The starting design was an 88-residue minibinder against a PadR family transcriptional regulator from an unclassified Rhodococcus.

Target sequence: MAKQGRDTRGLARFGEPGLLVLLSLSGGAKHGYAITADVLEQTGLQLGPGTLYGALTKMVDLGLISPLPSDDRRRPYEITMSGREALTAQITTWSRIVDTGRTRLAPA

Starting binder sequence: SDRFRDDYEYDADLELVSKDGDNYTLRLVDKDGTVYTVTARREDGRLYFTGTSSDGATNSLSFSVKSDDEDEILDIVFNTVFWLVKQL

Predicted structure:
């Protein structure tokens, strides 16, 4: 992606790093490094530690993810029901964007 | 892929070697026997990391951290070590 953080209704609420975190956590609870690794594997995008922890803090404040009790030095997070609803809504929007883009870019 | 196990296959002993105030020294030995030494320092709301491998590779990074919670800072430090080492 050449640009990040475009001002859309969904993305303005929690940004692209937040959506990537939600996407990763929808696949299971995990701690910060594992989120980074999953996002890189699934999307090719790298989340740096500062961006990641900024997004985690914001997503917790919004109630979209929740920290779990850590076993020692690794605090896992899980997506909440509100987080799943927000992710689903954003996927619907992305699906419409993708469909429109494919139609307009298709050879005649 | 199946969950965080595949994402997380850094088969390593990560150890907090010492903590002296806001200074942390960590050691990680990966599955290939490569030893990484990471120092972290918290100053003025930022964390600064320097990592070196037994092969001589080095990397550094820093970022702002708003938390003053010691347990949260340690969690961030531990997770950042994995990220830093993976980039070496």
């Amino acid at each position: 992606m050449a640009k990040q953080g475009r001002d859309t209704r969904g993305l303005a609420r929690f940004g692209e790093p937040g959506l990537l975190v939600l996407l990763s956590l929808s696949g299971g609870a995990k701690h910060g490094y594992a989120i980074t690794a999953d996002v890189l594997e699934q999307t090719g995008l790298q989340l740096g530690p500062g961006t990641l922890y900024g997004a985690l803090t914001k997503m917790v404040d919004l109630g979209l993810i929740s920290p779990l009790p850590s076993d020692d030095r690794r605090r896992p997070y899980e997506i909440t029901m509100s987080g799943r609803e927000a992710l689903t809504a954003q996927i619907t929007t992305w699906s419409r964007i993708v469909d429109t883009g494919r139609t307009r870019l298709a050879p005649a | 892929s199946d969950r965080f196990r595949d994402d997380y296959e850094y088969d390593a002993d990560l150890e907090l070697v010492s903590k002296d105030g806001d200074n942390y020294t960590l050691r990680l030995v990966d599955k290939d026997g490569t030893v990484y030494t990471v120092t972290a320092r918290r100053e003025d709301g930022r964390l600064y990391f320097t990592g070196t491998s037994s092969d001589g590779a080095t990397n550094s990074l820093s970022f702002s951290v708003k938390s003053d919670d010691e347990d949260e800072i340690l969690d961030i430090v531990f997770n950042t070590v994995f990220w830093l080492v993976k980039q070496l």

The binder sat mainly on its second helix, which ran from target Arg73 and Arg75 past target Tyr53, Tyr33 and Pro49. Its first helix and fifth strand added flanking contacts. All structures and binding effects described here were predicted by computation rather than measured.

## Variant 1

Phe4, which had no lasting target contact, was mutated to Tyr, as was Phe82, which lay against target Tyr33 and Arg74. The pair was predicted to be harmless but no improvement, so the starting design remained the running best. Tyr82 kept both contacts and added a hydrogen bond to target Arg74, apparently to little effect.

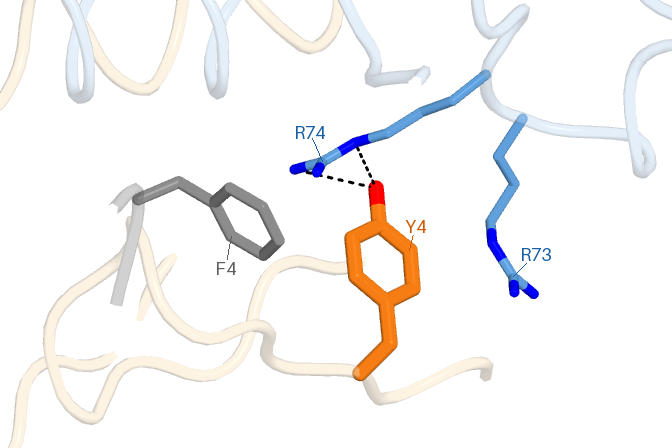
Phe4 to Tyr near target Arg73 and Arg74, with the old binder laid onto the new pose (old side chain gray, new orange, target blue). In every panel, a dashed line is a polar contact in that particular model; the discussion ignores those that don't recur across predictions.

## Variant 2

Phe63 to Leu replaced a ring resting on target Pro49 and Gly50, and Phe82 to Gln replaced the one beside target Tyr33 and Arg74. Together they were predicted to weaken binding. No reliable pose emerged, so lost hydrophobic packing is only a possible explanation.

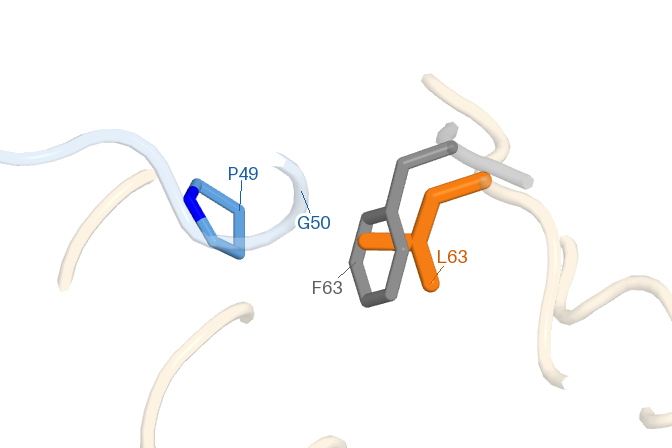
Phe63 to Leu, with target Pro49 and Gly50.

## Variant 3

Tyr8, which touched target Tyr33, became Ser. Asn79, hydrogen-bonded to target His31, Tyr53 and the Tyr33 backbone, became Gln. Predicted binding was essentially unchanged. Ser8 lost contact and Gln79 bonded to the target Gly32 backbone instead. New contacts elsewhere, from Asp6 to target Arg74 and Val65 to target Tyr53, may have compensated.

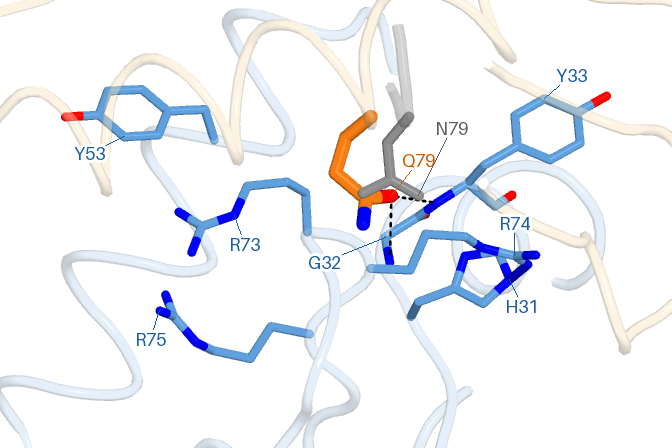
Asn79 to Gln, with target His31, Gly32, Tyr33 and Tyr53.

## Variant 4

Phe63 to Leu, over target Pro49 and Gly50, was combined with Gln87 to Ser, at a residue that grazed target Gln46. By the model, this variant was less likely to bind, and its placement was uncertain. Both variants containing Leu63 had lost ground, suggesting that a flat ring suits the target's proline and glycine, although neither isolated that mutation.

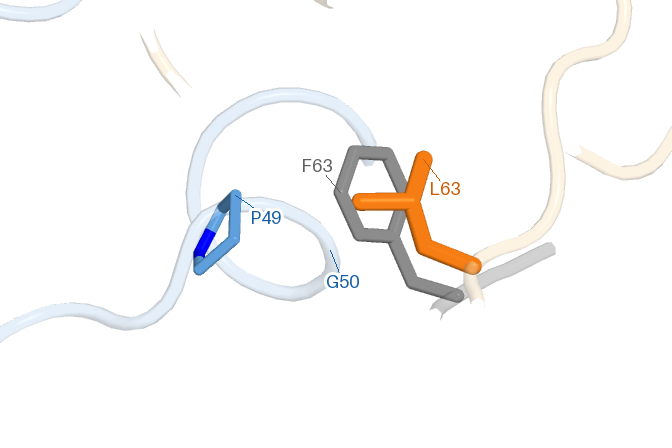
Phe63 to Leu beside target Pro49 and Gly50.

## Variant 5

Asp7, in marginal contact with target Tyr33 and Ala37, became Lys, while Phe82, against target Tyr33 and Arg74, became Trp. The predicted effect was neutral. Trp82 kept the same partners in a shifted pose, and Lys7, Glu9 and Asp75 formed salt bridges with target Glu41, Arg74 and Arg73, respectively. Such bridges compete with water, perhaps explaining the lack of gain.

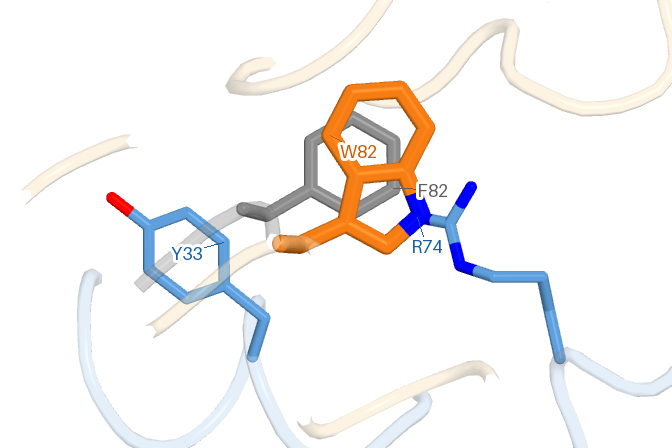
Phe82 to Trp, with target Tyr33 and Arg74.

## Variant 6

Tyr8 to Ala removed a ring touching target Tyr33. Trp83 to Val removed one that covered target Gly48 and Pro49 and hydrogen-bonded to the target Leu47 backbone. The mutations were predicted to destabilize the complex. The binder could not be placed reliably; the smaller side chains may have left too little surface buried.

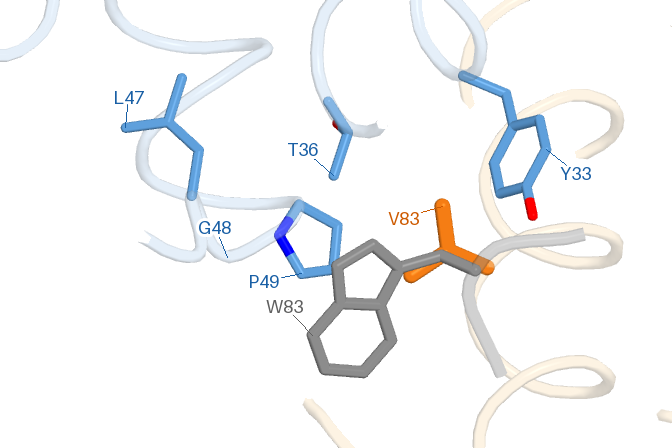
Trp83 to Val, with target Tyr33, Thr36 and Leu47 to Pro49.

## Variant 7

Phe82, beside target Tyr33 and Arg74, became Leu, and Trp83, along target Leu47 to Pro49, became Met. This pair was predicted to strengthen binding greatly, and the variant became the running best.

In a shifted pose, Leu82 retained target Tyr33, while Met83 reached target Tyr33, Thr36 and Pro49. Tyr10 also gained contact with target Tyr33, and Phe78 with target Arg74. Slimmer, more flexible side chains plausibly let the helix settle more closely, outweighing the lost tryptophan hydrogen bond, but the credit belongs to the pair.

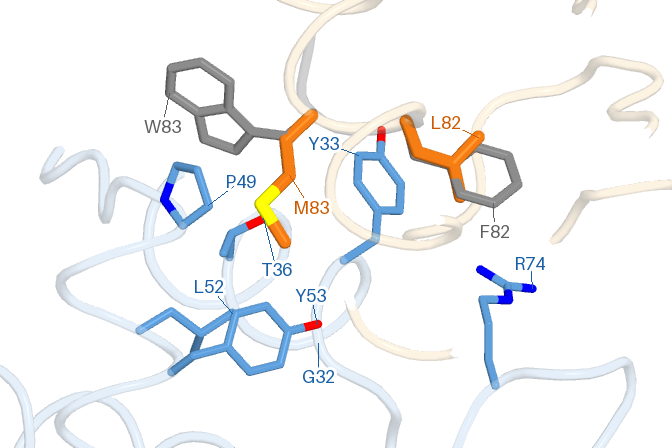
Trp83 to Met and Phe82 to Leu, with target Tyr33, Thr36, Pro49 and Arg74.

## Variant 8

In the new running best, Phe63 was mutated to Lys and Thr80 to Ala. Both had touched target Pro49, and Phe63 also target Gly50. The result was far less likely to bind, by the model, and had no dependable pose. Adding charge while removing packing probably suited this nonpolar patch poorly.

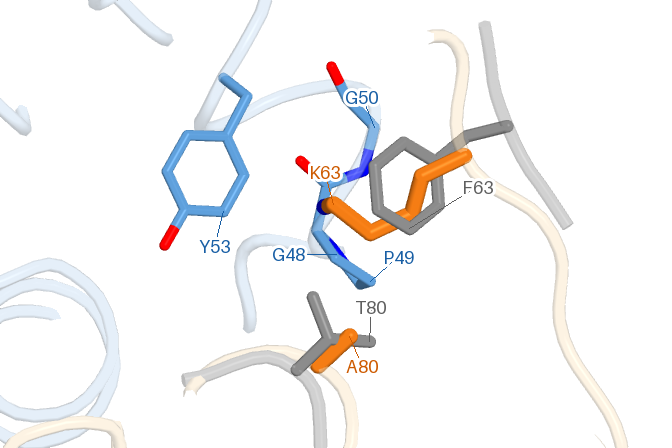
Phe63 to Lys and Thr80 to Ala, laid onto the earlier pose, with target Gly48, Pro49, Gly50 and Tyr53.

## Variant 9

Asp69, a loop residue brushing target Arg75, became Asn, and Leu82, against target Tyr33, became Ala. The combination was predicted to be very harmful. Asn69 made no steady contact, while Ala82 still reached target Tyr33. A methyl group may cover that ring too thinly, or the lost negative charge near the arginine may have mattered.

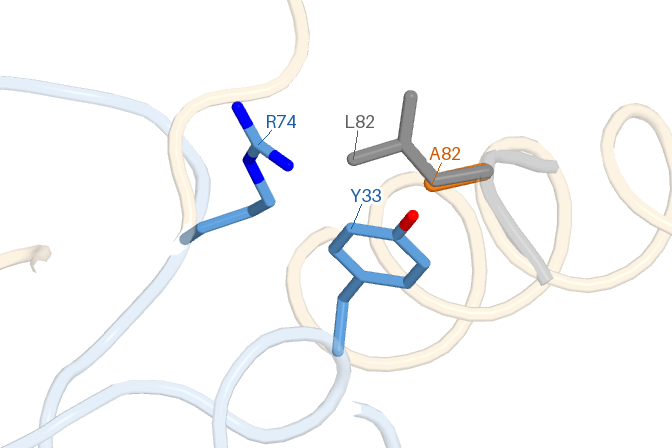
Leu82 to Ala, with target Tyr33 and Arg74.

## Variant 10

Glu9 to Asp shortened a loop residue bonded to target His31 and Arg74, and Ile76 to Leu reshaped one resting on target Tyr53. Binding was predicted to weaken sharply. Both residues kept their partners, but Tyr10 left target Tyr33 and Asn79 lost its hydrogen bond to target Tyr53. These indirect losses may have outweighed new contacts from Leu14 and Val65.

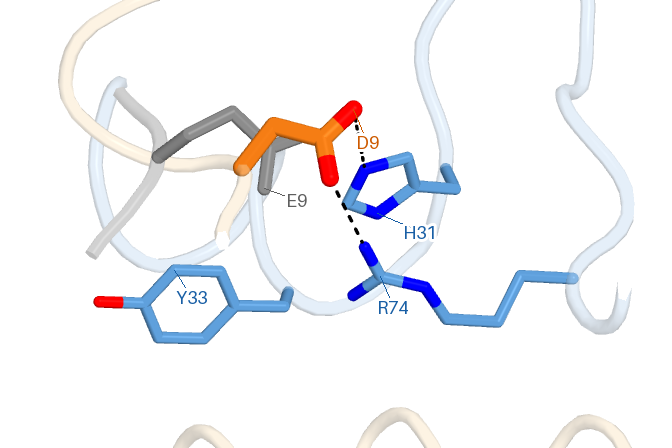
Glu9 to Asp, with target His31, Tyr33 and Arg74.

## Variant 11

Tyr10, against target Tyr33, became Gly, and Met83, among target Tyr33, Thr36 and Pro49, reverted to Trp. This was predicted to destabilize the complex. Gly10 made no lasting contact, Trp83 resumed its original ones, and Leu61 left target Pro49 as the pose shifted. Reduced packing around target Tyr33, through either mutation, is a likely cause.

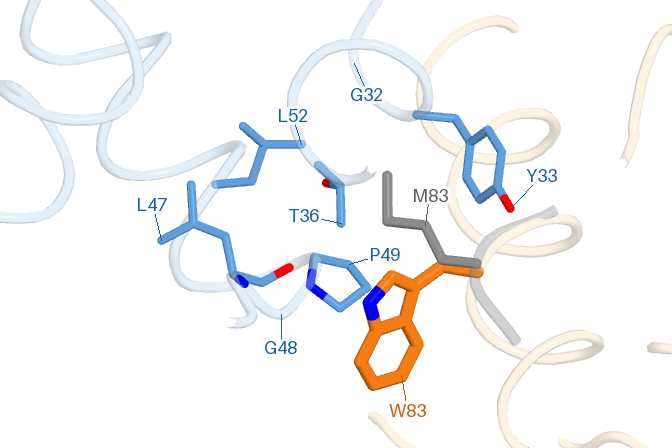
Met83 to Trp, with target Tyr33, Thr36, Leu47 to Pro49 and Leu52.

## Variant 12

Phe4, still without a steady partner, became Gln, and Tyr8 became Val. In the running best, Tyr8 lay along target Ala34, Ala37, Asp38 and Glu41, hydrogen-bonding to target Asp38 and Gln42. The mutations were predicted to be harmful. The pose moved and neither new residue held the target; valine presumably lacked the necessary reach and hydroxyl group.

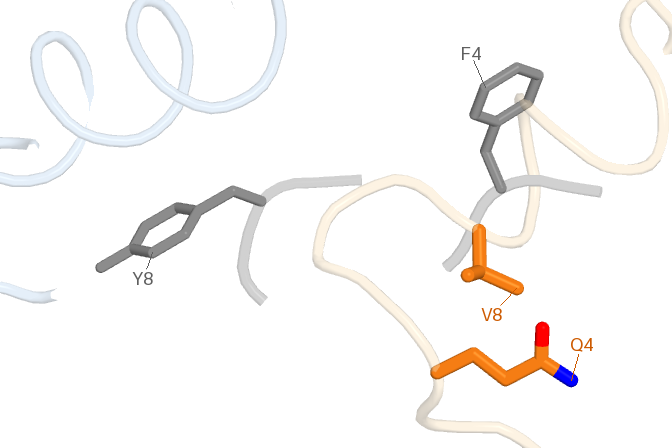
Tyr8 to Val and Phe4 to Gln, with the old binder laid onto the new pose and no target residue near enough to draw.

## Variant 13

Tyr8 to Leu altered the same contact around target Asp38, and Thr80 to Gln lengthened a residue touching target Pro49. The model made this variant much less likely to bind and left its pose unresolved. Leucine could not supply the tyrosine's hydrogen bonds, and glutamine may have fitted poorly against the proline.

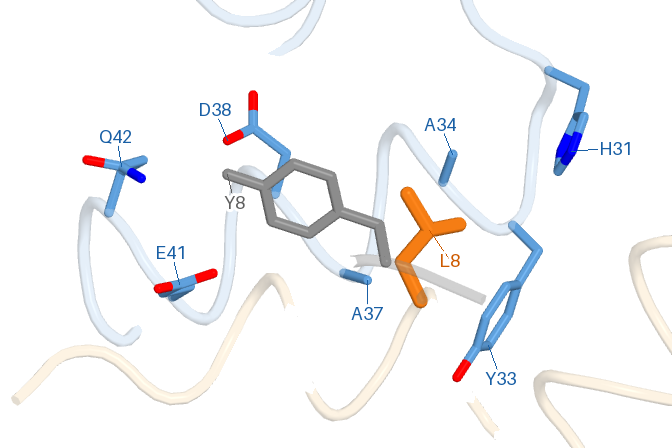
Tyr8 to Leu, laid onto the earlier pose, with target Ala34, Ala37, Asp38, Glu41 and Gln42.

## Variant 14

Leu16, a strand residue just reaching target Arg73, became Gln, and Thr80, on target Pro49, became Tyr. Severe destabilization was predicted, with no trustworthy pose. Ala, Gln and Tyr at position 80 had each accompanied a large loss, hinting at a threonine-sized space, though always alongside another mutation.

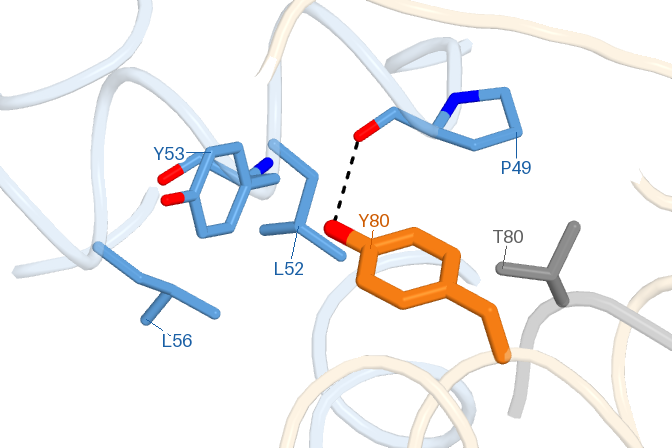
Thr80 to Tyr, with target Pro49, Leu52, Tyr53 and Leu56.

## Variant 15

Leu74, which skimmed target Arg73, became Met, and Phe78, against target Arg73 and Arg74, became Leu. The pair was predicted to be helpful and was carried into the running best. Met74 now packed against target Arg73, while Leu78 kept both partners. These aliphatic side chains may fit better along the nonpolar stems of the arginines.

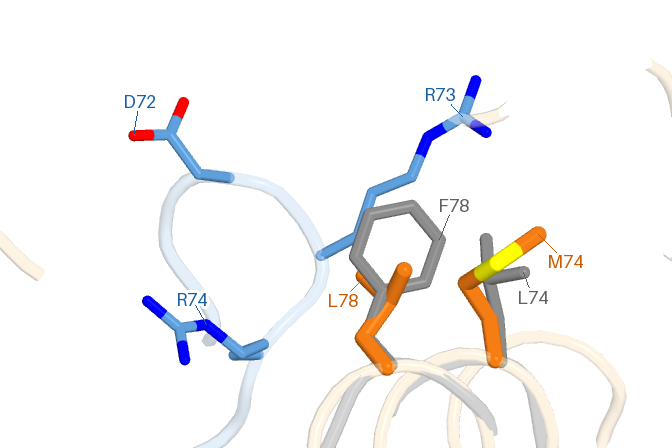
Phe78 to Leu and Leu74 to Met, with target Asp72, Arg73 and Arg74.

## Variant 16

Asp6 to Tyr and Asn59 to Val changed two residues without steady target contacts. They were predicted to weaken binding. Tyr6 grazed target Arg74, Val59 found no partner, and Phe4 gained contact with target Arg73. These contacts did not explain the loss.

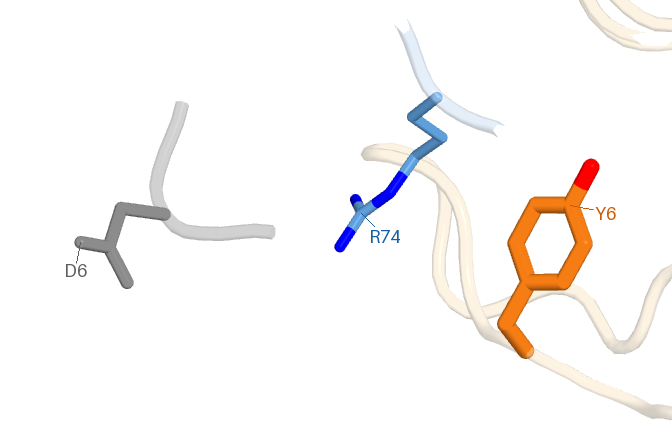
Asp6 to Tyr near target Arg74, with the old binder laid onto the new pose.

## The resulting design

The best design overall was variant 15, predicted to bind far more strongly than the start. It carried Leu74 to Met, Phe78 to Leu, Phe82 to Leu and Trp83 to Met, all on the second helix, and its interface was modelled with confidence.

Final binder sequence: SDRFRDDYEYDADLELVSKDGDNYTLRLVDKDGTVYTVTARREDGRLYFTGTSSDGATNSLSFSVKSDDEDEIMDIVLNTVLMLVKQL

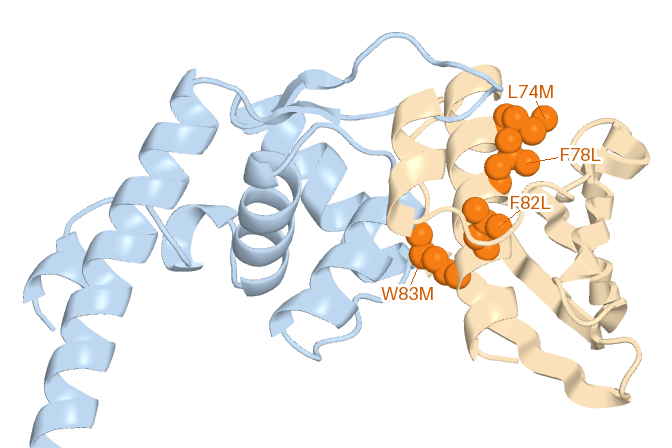
The final complex, with the target pale blue, the binder pale orange and the mutated side chains as orange spheres.

The predictions favored a helix bearing medium-sized aliphatic side chains: Leu82 and Met83 around target Tyr33, with Met83 extending to target Thr36, Pro49 and Leu52, and Met74 and Leu78 along the target's arginine-rich loop. Leu61, Phe63 and Thr80 covered target Pro49, and Ile76 met target Tyr53. Asn79 supplied hydrogen bonds to target His31 and the Tyr33 backbone, while acidic Glu72 and Asp75 engaged target Arg75.

Because mutations came in pairs, the preferences of single positions remain inferences. The predictions argued against removing the ring at binder position 63, resizing Thr80, placing Ala or Gln at 82, or giving up Tyr8 and Tyr10 once Leu82 and Met83 were present. Additional salt bridges and hydrogen bonds brought no evident predicted gain, whereas both advances came with reshaped nonpolar packing.